Our target was a WG repeat-containing protein, with this sequence: MDEETLNLLPCALETRHGATYVVARYLPKLFGGERGPLVARILPGSGWSYIDRSGKVVVRHVAIMDNYASEFHYGLVRVNQDGKWGLADQEGRLVVPPSYDGILDYQPGVGWKVCTGCRSKTDGEHSWFEGGDWITLDRRGRKIR

We started from this 90-residue minibinder: SNEVFFKKVDKLEAFVNKIIKKKRKGGSTKEIEEIIAEIEKELAKLKKLKDKFEAAVKAGASPEKIAKLKKNAEGTFQLVQFLLSKLIQQ

Modelled complex:
């Protein structure tokens, strides 16, 4: 397979000691123009994922926003697995385990608004949540009193 | 650069069409046609985003709007690549 065709295909993965890595030959393409410690890619079995510079898949099941991976705010990013929402840090720790029915992207001056009993809605271009009971988490993912 | 990305979009479209023809020649299945339908849907979205991006640049839209359109296009591009790899594996 020639180099041009390889550039059109997604990265290959391998497992080392129970962790998933992007095969090393793909790393220059991922980080050749990227700043920062993580890059977002769609991967088999984990959806949108953040990958570190060693190729390790650090955050899996990153929630989609505007056809792309959600972005980190204050070191946390939204994840969605099987319709349950949580927040993961830059090391892949689930600061908020996938348990809420919805999480809005971080709102400056407000925090992370989260819901239980809400329903996800879409018109094909936009998504929103309807109903449910809403609370707010601070930037570190802790409930605000 | 923006021009480099849009040349990649054109190359991706050409390669997608080549693979679709090859898979249909080899005898199509329901699974193959479902993946092709999703590829065609996302590729159409990608081309629409490319046109919106070009129009926004020509109109002198804000750097923030231009960057958002490019990011949306890059995400859609990655989805097409992923679906294409699934099609090839069929």
């Amino acid at each position: 397979m020639d180099e041009e065709t390889l550039n059109l295909l997604p990265c290959a993965l391998e497992t080392r000691h129970g962790a998933t890595y992007v095969v090393a030959r793909y790393l220059p393409k991922l980080f050749g123009g990227e700043r920062g410690p993580l890059v977002a890619r769609i991967l088999p079995g984990s959806g949108w994922s953040y990958i570190d510079r060693s190729g390790k898949v650090v955050v899996r099941h990153v929630a989609i926003m505007d056809n792309y991976a959600s972005e980190f705010h204050y070191g946390l990013v939204r994840v969605n697995q099987d319709g349950k929402w949580g927040l993961a840090d830059q090391e892949g720790r689930l600061v908020v385990p996938p348990s809420y029915d919805g999480i809005l992207d971080y709102q400056p001056g407000v925090g992370w608004k989260v819901c239980t009993g809400c329903r996800s809605k879409t018109d094909g271009e936009h998504s929103w949540f309807e109903g449910g009971d809403w609370i707010t988490l601070d930037r570190r993912g802790r409930k605000i009193r | 650069s923006n021009e480099v990305f849009f040349k990649k979009v054109d190359k991706l479209e050409a390669f997608v069409n080549k693979i679709i023809k090859k898979k249909r020649k080899g005898g199509s299945t329901k699974e193959i046609e479902e993946i092709i339908a999703e590829i065609e849907k996302e590729l159409a979205k990608l081309k629409k985003l490319k046109d919106k991006f070009e129009a926004a640049v020509k109109a002198g839209a804000s750097p923030e709007k231009i960057a958002k359109l490019k990011k949306n296009a890059e995400g859609t591009f990655q989805l097409v690549q992923f679906l294409l790899s699934k099609l090839i594996q069929q």

The site ran from a target helix bearing E4 and L8, past P10, across strand residues R41, I42 and W48, to a loop carrying D66, N67, Y68 and E71. The binder met it with helices 1 and 3. All structures and binding effects here were computed, not measured.

We began with Q78Y+F82Y in helix 3. Q78 lay against target R41, I42 and W48 and hydrogen-bonded to the I42 backbone, while F82 covered target I42 and P44. Predicted affinity increased, making this the incumbent, the design on which later replacements were built. Y78 hydrogen-bonded to R41 and packed against R41, W48 and Y68, while Y82 kept the old partners. Binder N72 left target D66 and, like T76, gained a hydrogen bond to target N67. A ring at 78 plausibly suited its aromatic neighbours, though neither replacement was tested alone.

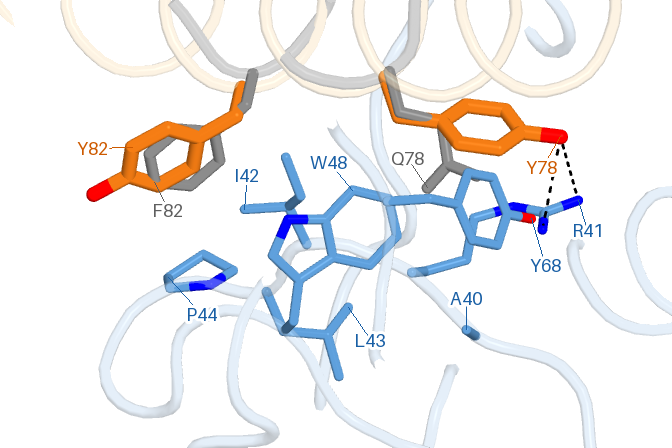
Q78Y+F82Y, with old side chains gray, new ones orange and target residues, including R41, I42, W48 and Y68, blue. These views use one predicted model apiece and draw its polar contacts as dashes; the text counts only contacts that most of the models share.

Next, Y78K replaced the tyrosine lying on target R41, W48 and Y68. This design was predicted to bind worse. Lysine reached all three and hydrogen-bonded to Y68, but it lacked the ring and put a positive charge beside R41, which probably repelled it.

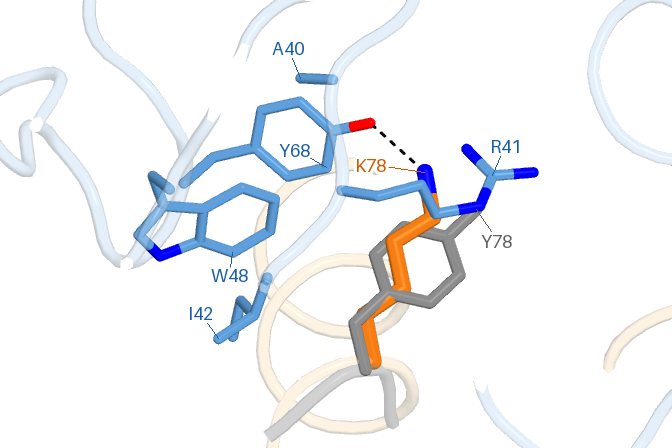
Y78K beside target R41, W48 and Y68.

K11D+K71R+G75A involved both contacting helices. Binder K11 formed a salt bridge with target E4, K71 paired with target E71 and leaned on Y68, and G75 grazed target I42, W48, N67 and Y68. Predicted affinity was far lower, and no reliable bound arrangement emerged. Aspartate may have repelled E4, or alanine may have crowded the close approach at 75.

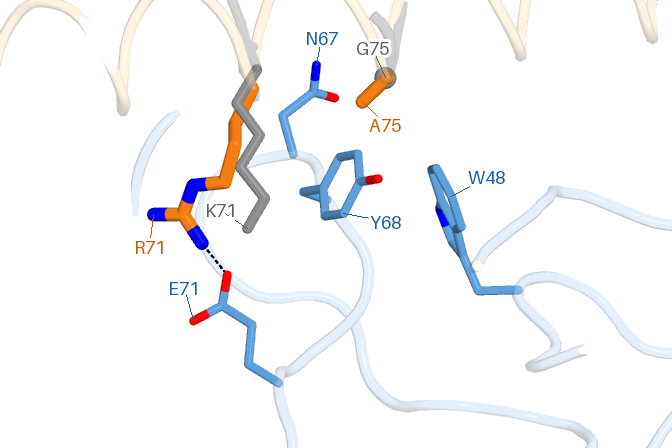
K71R and G75A near target W48, N67, Y68 and E71.

Y78A+Y82E exchanged the tyrosine facing target R41, W48 and Y68 and the one covering I42 and P44. The result was expected to be a much weaker binder, and could not be placed with confidence. Losing a broad ring and setting a charge against a nonpolar patch were both plausible costs.

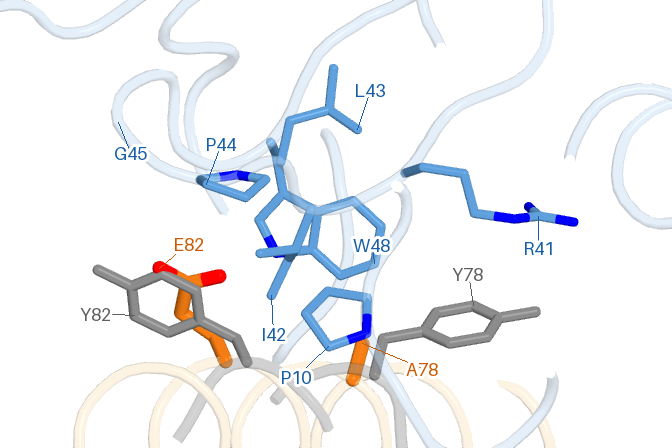
Y78A+Y82E with target R41, I42, P44 and W48.

Then came Q81M+Y82M. In the incumbent, Q81 hydrogen-bonded to the target backbone at N7, L8 and L9 and touched L8 and P10, while Y82 rested on I42 and P44. Predicted affinity decreased sharply, leaving the binding geometry uncertain. Methionine could not supply glutamine's amide hydrogen bonds, a possible reason, although the change at 82 may also have mattered.

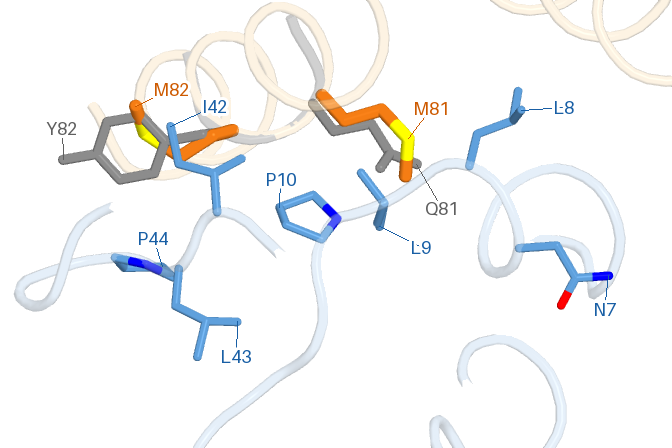
Q81M+Y82M facing target N7 through P10, I42 and P44.

K71F altered only the helix 3 lysine that contacted target Y68 and E71. It was predicted to bind far worse, with no dependable placement on the target. A ring might seem a natural partner for Y68, but it apparently could not stand in for a flexible chain whose charge met E71.

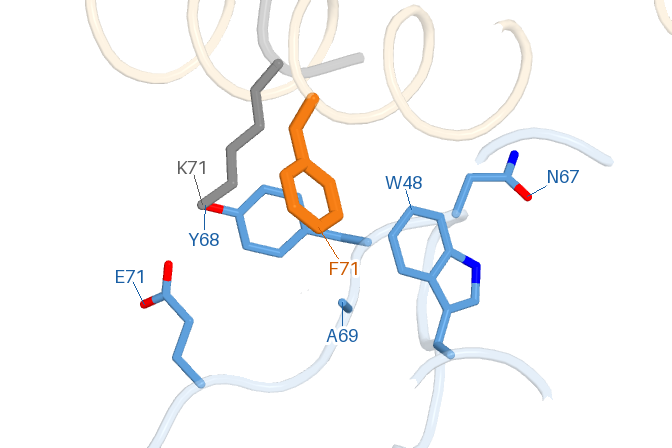
K71F near target Y68 and E71.

K11D+Y78N changed the lysine paired with target E4 and the tyrosine hydrogen-bonded to target R41. Predicted affinity fell far below the incumbent's. D11 held no lasting contact, and N78 touched target I42 and W48 but no longer R41 or Y68. The design had probably loosened two separate parts of the interface.

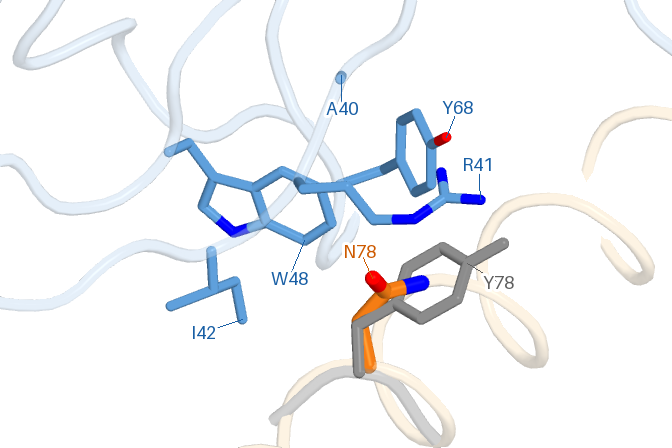
Y78N among target R41, I42, W48 and Y68.

In F15L+G75P, the original phenylalanine of helix 1 covered target T5, L8 and L9, and the glycine skimmed the surface around target W48 and N67. A far weaker binder was predicted, and its position was unresolved. Proline could have distorted helix 3, while leucine offered less packing surface; the two effects could not be separated.

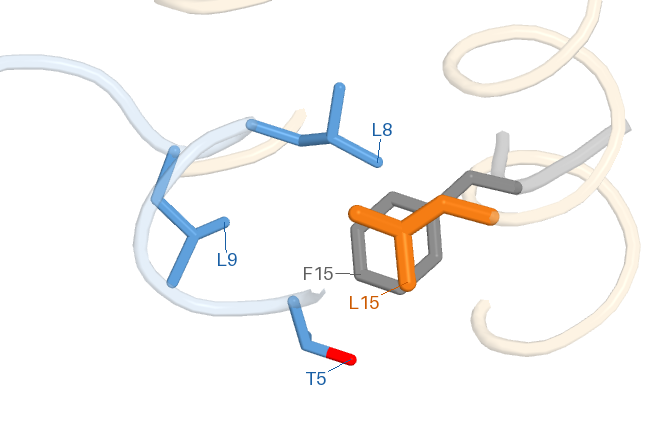
F15L opposite target T5, L8 and L9.

L12T replaced a helix 1 leucine that sat against target L8. Predicted affinity was lower. Threonine only brushed L8, suggesting that this shorter, more polar side chain left a hydrophobic contact unfilled.

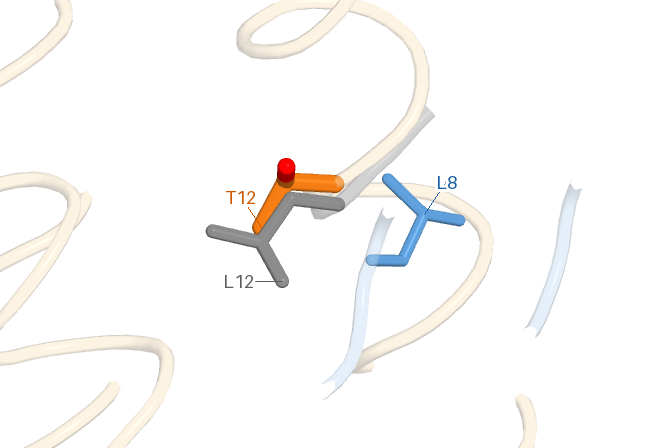
L12T beside target L8.

Back in helix 3, T76V replaced a threonine that hydrogen-bonded to target N67. This design was predicted to bind better and became the incumbent. Valine packed against N67, although the hydrogen bonds to it from position 76 and from the binder's N72 backbone both disappeared. A methyl in place of a hydroxyl may have been easier to bury, since polar groups must give up water to enter an interface.

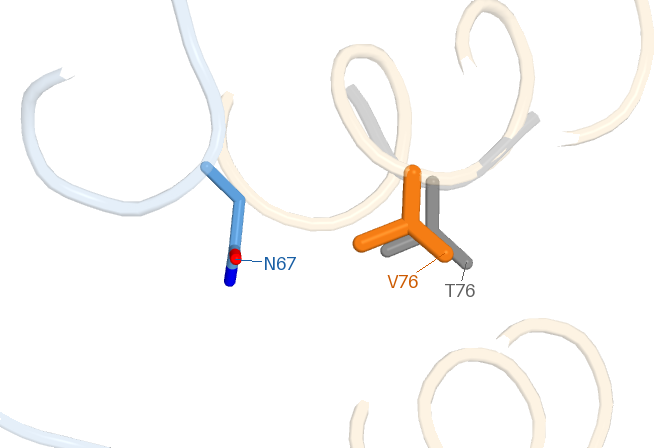
T76V beside target N67.

F53L+Y82L+S85Q followed. F53, in helix 2, had no persistent target contact; Y82 lay on target I42 and P44, and S85 on P10. Predicted affinity was essentially unchanged, so the incumbent stayed. L82 added target L43 to its partners and Q85 remained on P10, but binder L79 lost its contact with I42. Gains and losses may have cancelled.

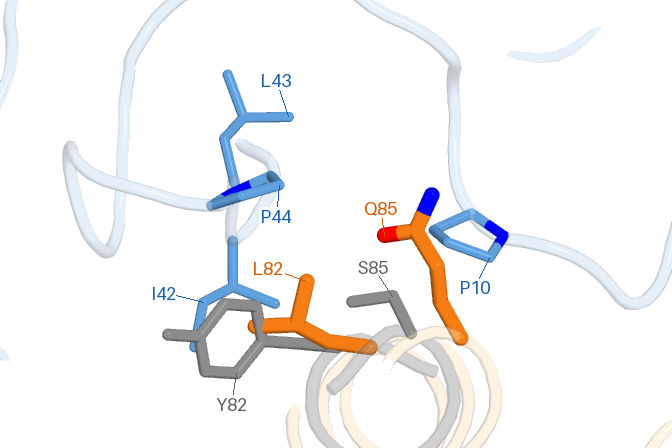
Y82L and S85Q with target P10, I42, L43 and P44.

K8F changed a helix 1 lysine that scarcely reached target L8. The design was expected to bind about as well as the incumbent and was not kept. Phenylalanine made only glancing contact with target N7 and L8, probably too little for its ring to matter.

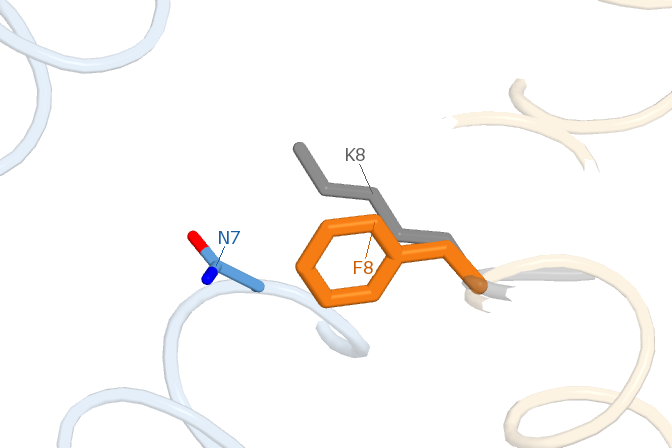
K8F near target N7.

K8N+Y82L+S85Q revisited the lysine near target L8, the tyrosine on I42 and P44, and the serine on P10. Predicted affinity was higher, giving us a new incumbent. N8 still hardly met L8, L82 spanned target I42, L43 and P44, Q85 touched P10, and binder L79 again left I42. The same pair at 82 and 85 had brought no gain alongside F53L, so either K8N helped or F53L had masked a benefit. The contacts did not settle which.

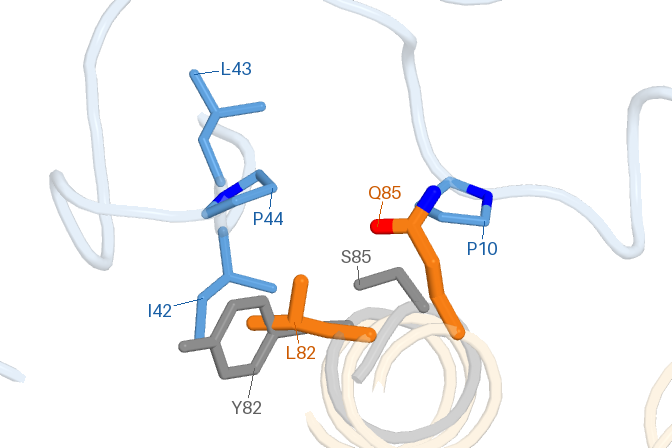
Y82L and S85Q facing target P10, I42, L43 and P44.

Q81A shortened a helix 3 glutamine that, in this incumbent, rested against target L8. Predicted affinity decreased. Alanine only grazed target L8, L9 and P10, so the position seemed to need more reach.

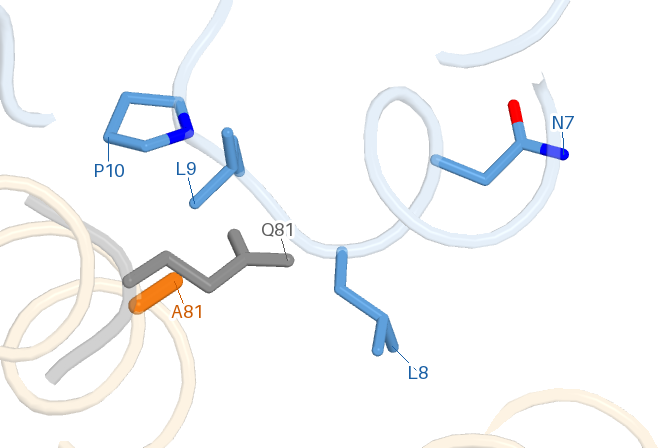
Q81A alongside target N7, L8, L9 and P10.

With K45P+K71L+E74F, the changes extended to helix 2, where K45 hydrogen-bonded to target N67. Binder K71 held target Y68 and E71, and E74 lightly touched Y68. The design was expected to be a far weaker binder, and no trustworthy complex emerged. Losing the charge at 71 echoed K71F, but a proline in helix 2 or a bulky ring at 74 could also have contributed.

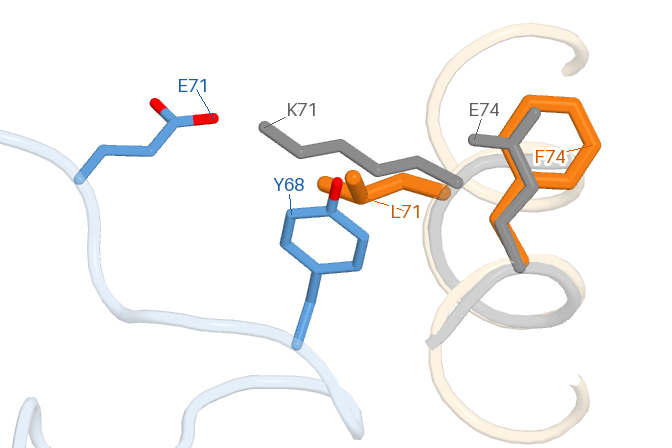
K71L and E74F near target Y68 and E71, with the variant laid onto the earlier design's pose.

K11D+K71R+Y78N replaced the salt-bridge partners of target E4 and E71, along with the tyrosine on R41, W48 and Y68. It was predicted to bind worse. R71 preserved lysine's contacts, but D11 lost E4, and N78 touched R41 and W48 without the hydrogen bond or Y68. Binder K45 also let go of target N67, and L82 of L43. The changes at 11 and 78 looked likelier causes than the arginine.

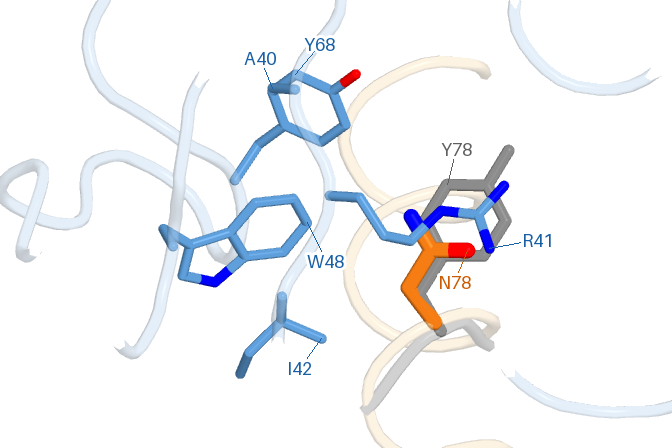
Y78N with target R41, I42, W48 and Y68.

The best design overall carried K8N+T76V+Q78Y+F82L+S85Q and was predicted to bind far better than the start, with a confidently modelled interface.

Its sequence was: SNEVFFKNVDKLEAFVNKIIKKKRKGGSTKEIEEIIAEIEKELAKLKKLKDKFEAAVKAGASPEKIAKLKKNAEGVFYLVQLLLQKLIQQ

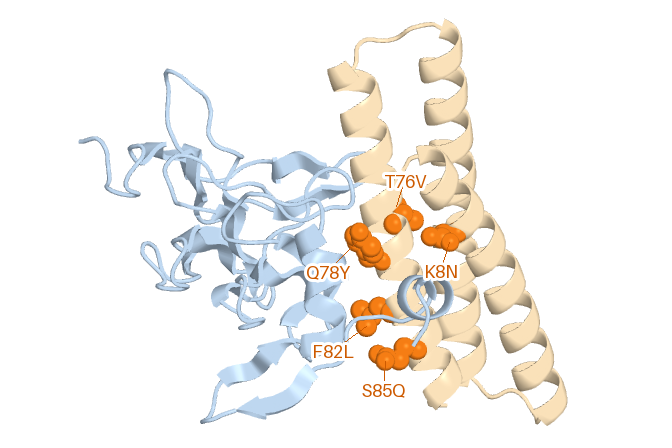
The final complex, with the target pale blue, the binder pale orange and side chains that differ from the start as orange spheres.

So what did this target want? Along binder helix 3, the predictions favored tyrosine at 78 against target R41, W48 and Y68, a positive side chain at 71 for target E71, valine at 76 against N67, and glutamine at 81 reaching L8. Leucine at 82 on target I42, L43 and P44, and glutamine at 85 on P10, were favored in combination with asparagine at binder position 8. In helix 1, the predictions preferred leucine at 12 on target L8 and, on the evidence of combined replacements only, lysine at 11 opposite E4.

They disfavored lysine or short side chains at 78, an uncharged residue at 71, and trimming 12 or 81. Designs with acids at 11 or 82, prolines within helices, or a replacement for G75 also had lower predicted affinity, although those changes always came with others, so their individual costs remained uncertain.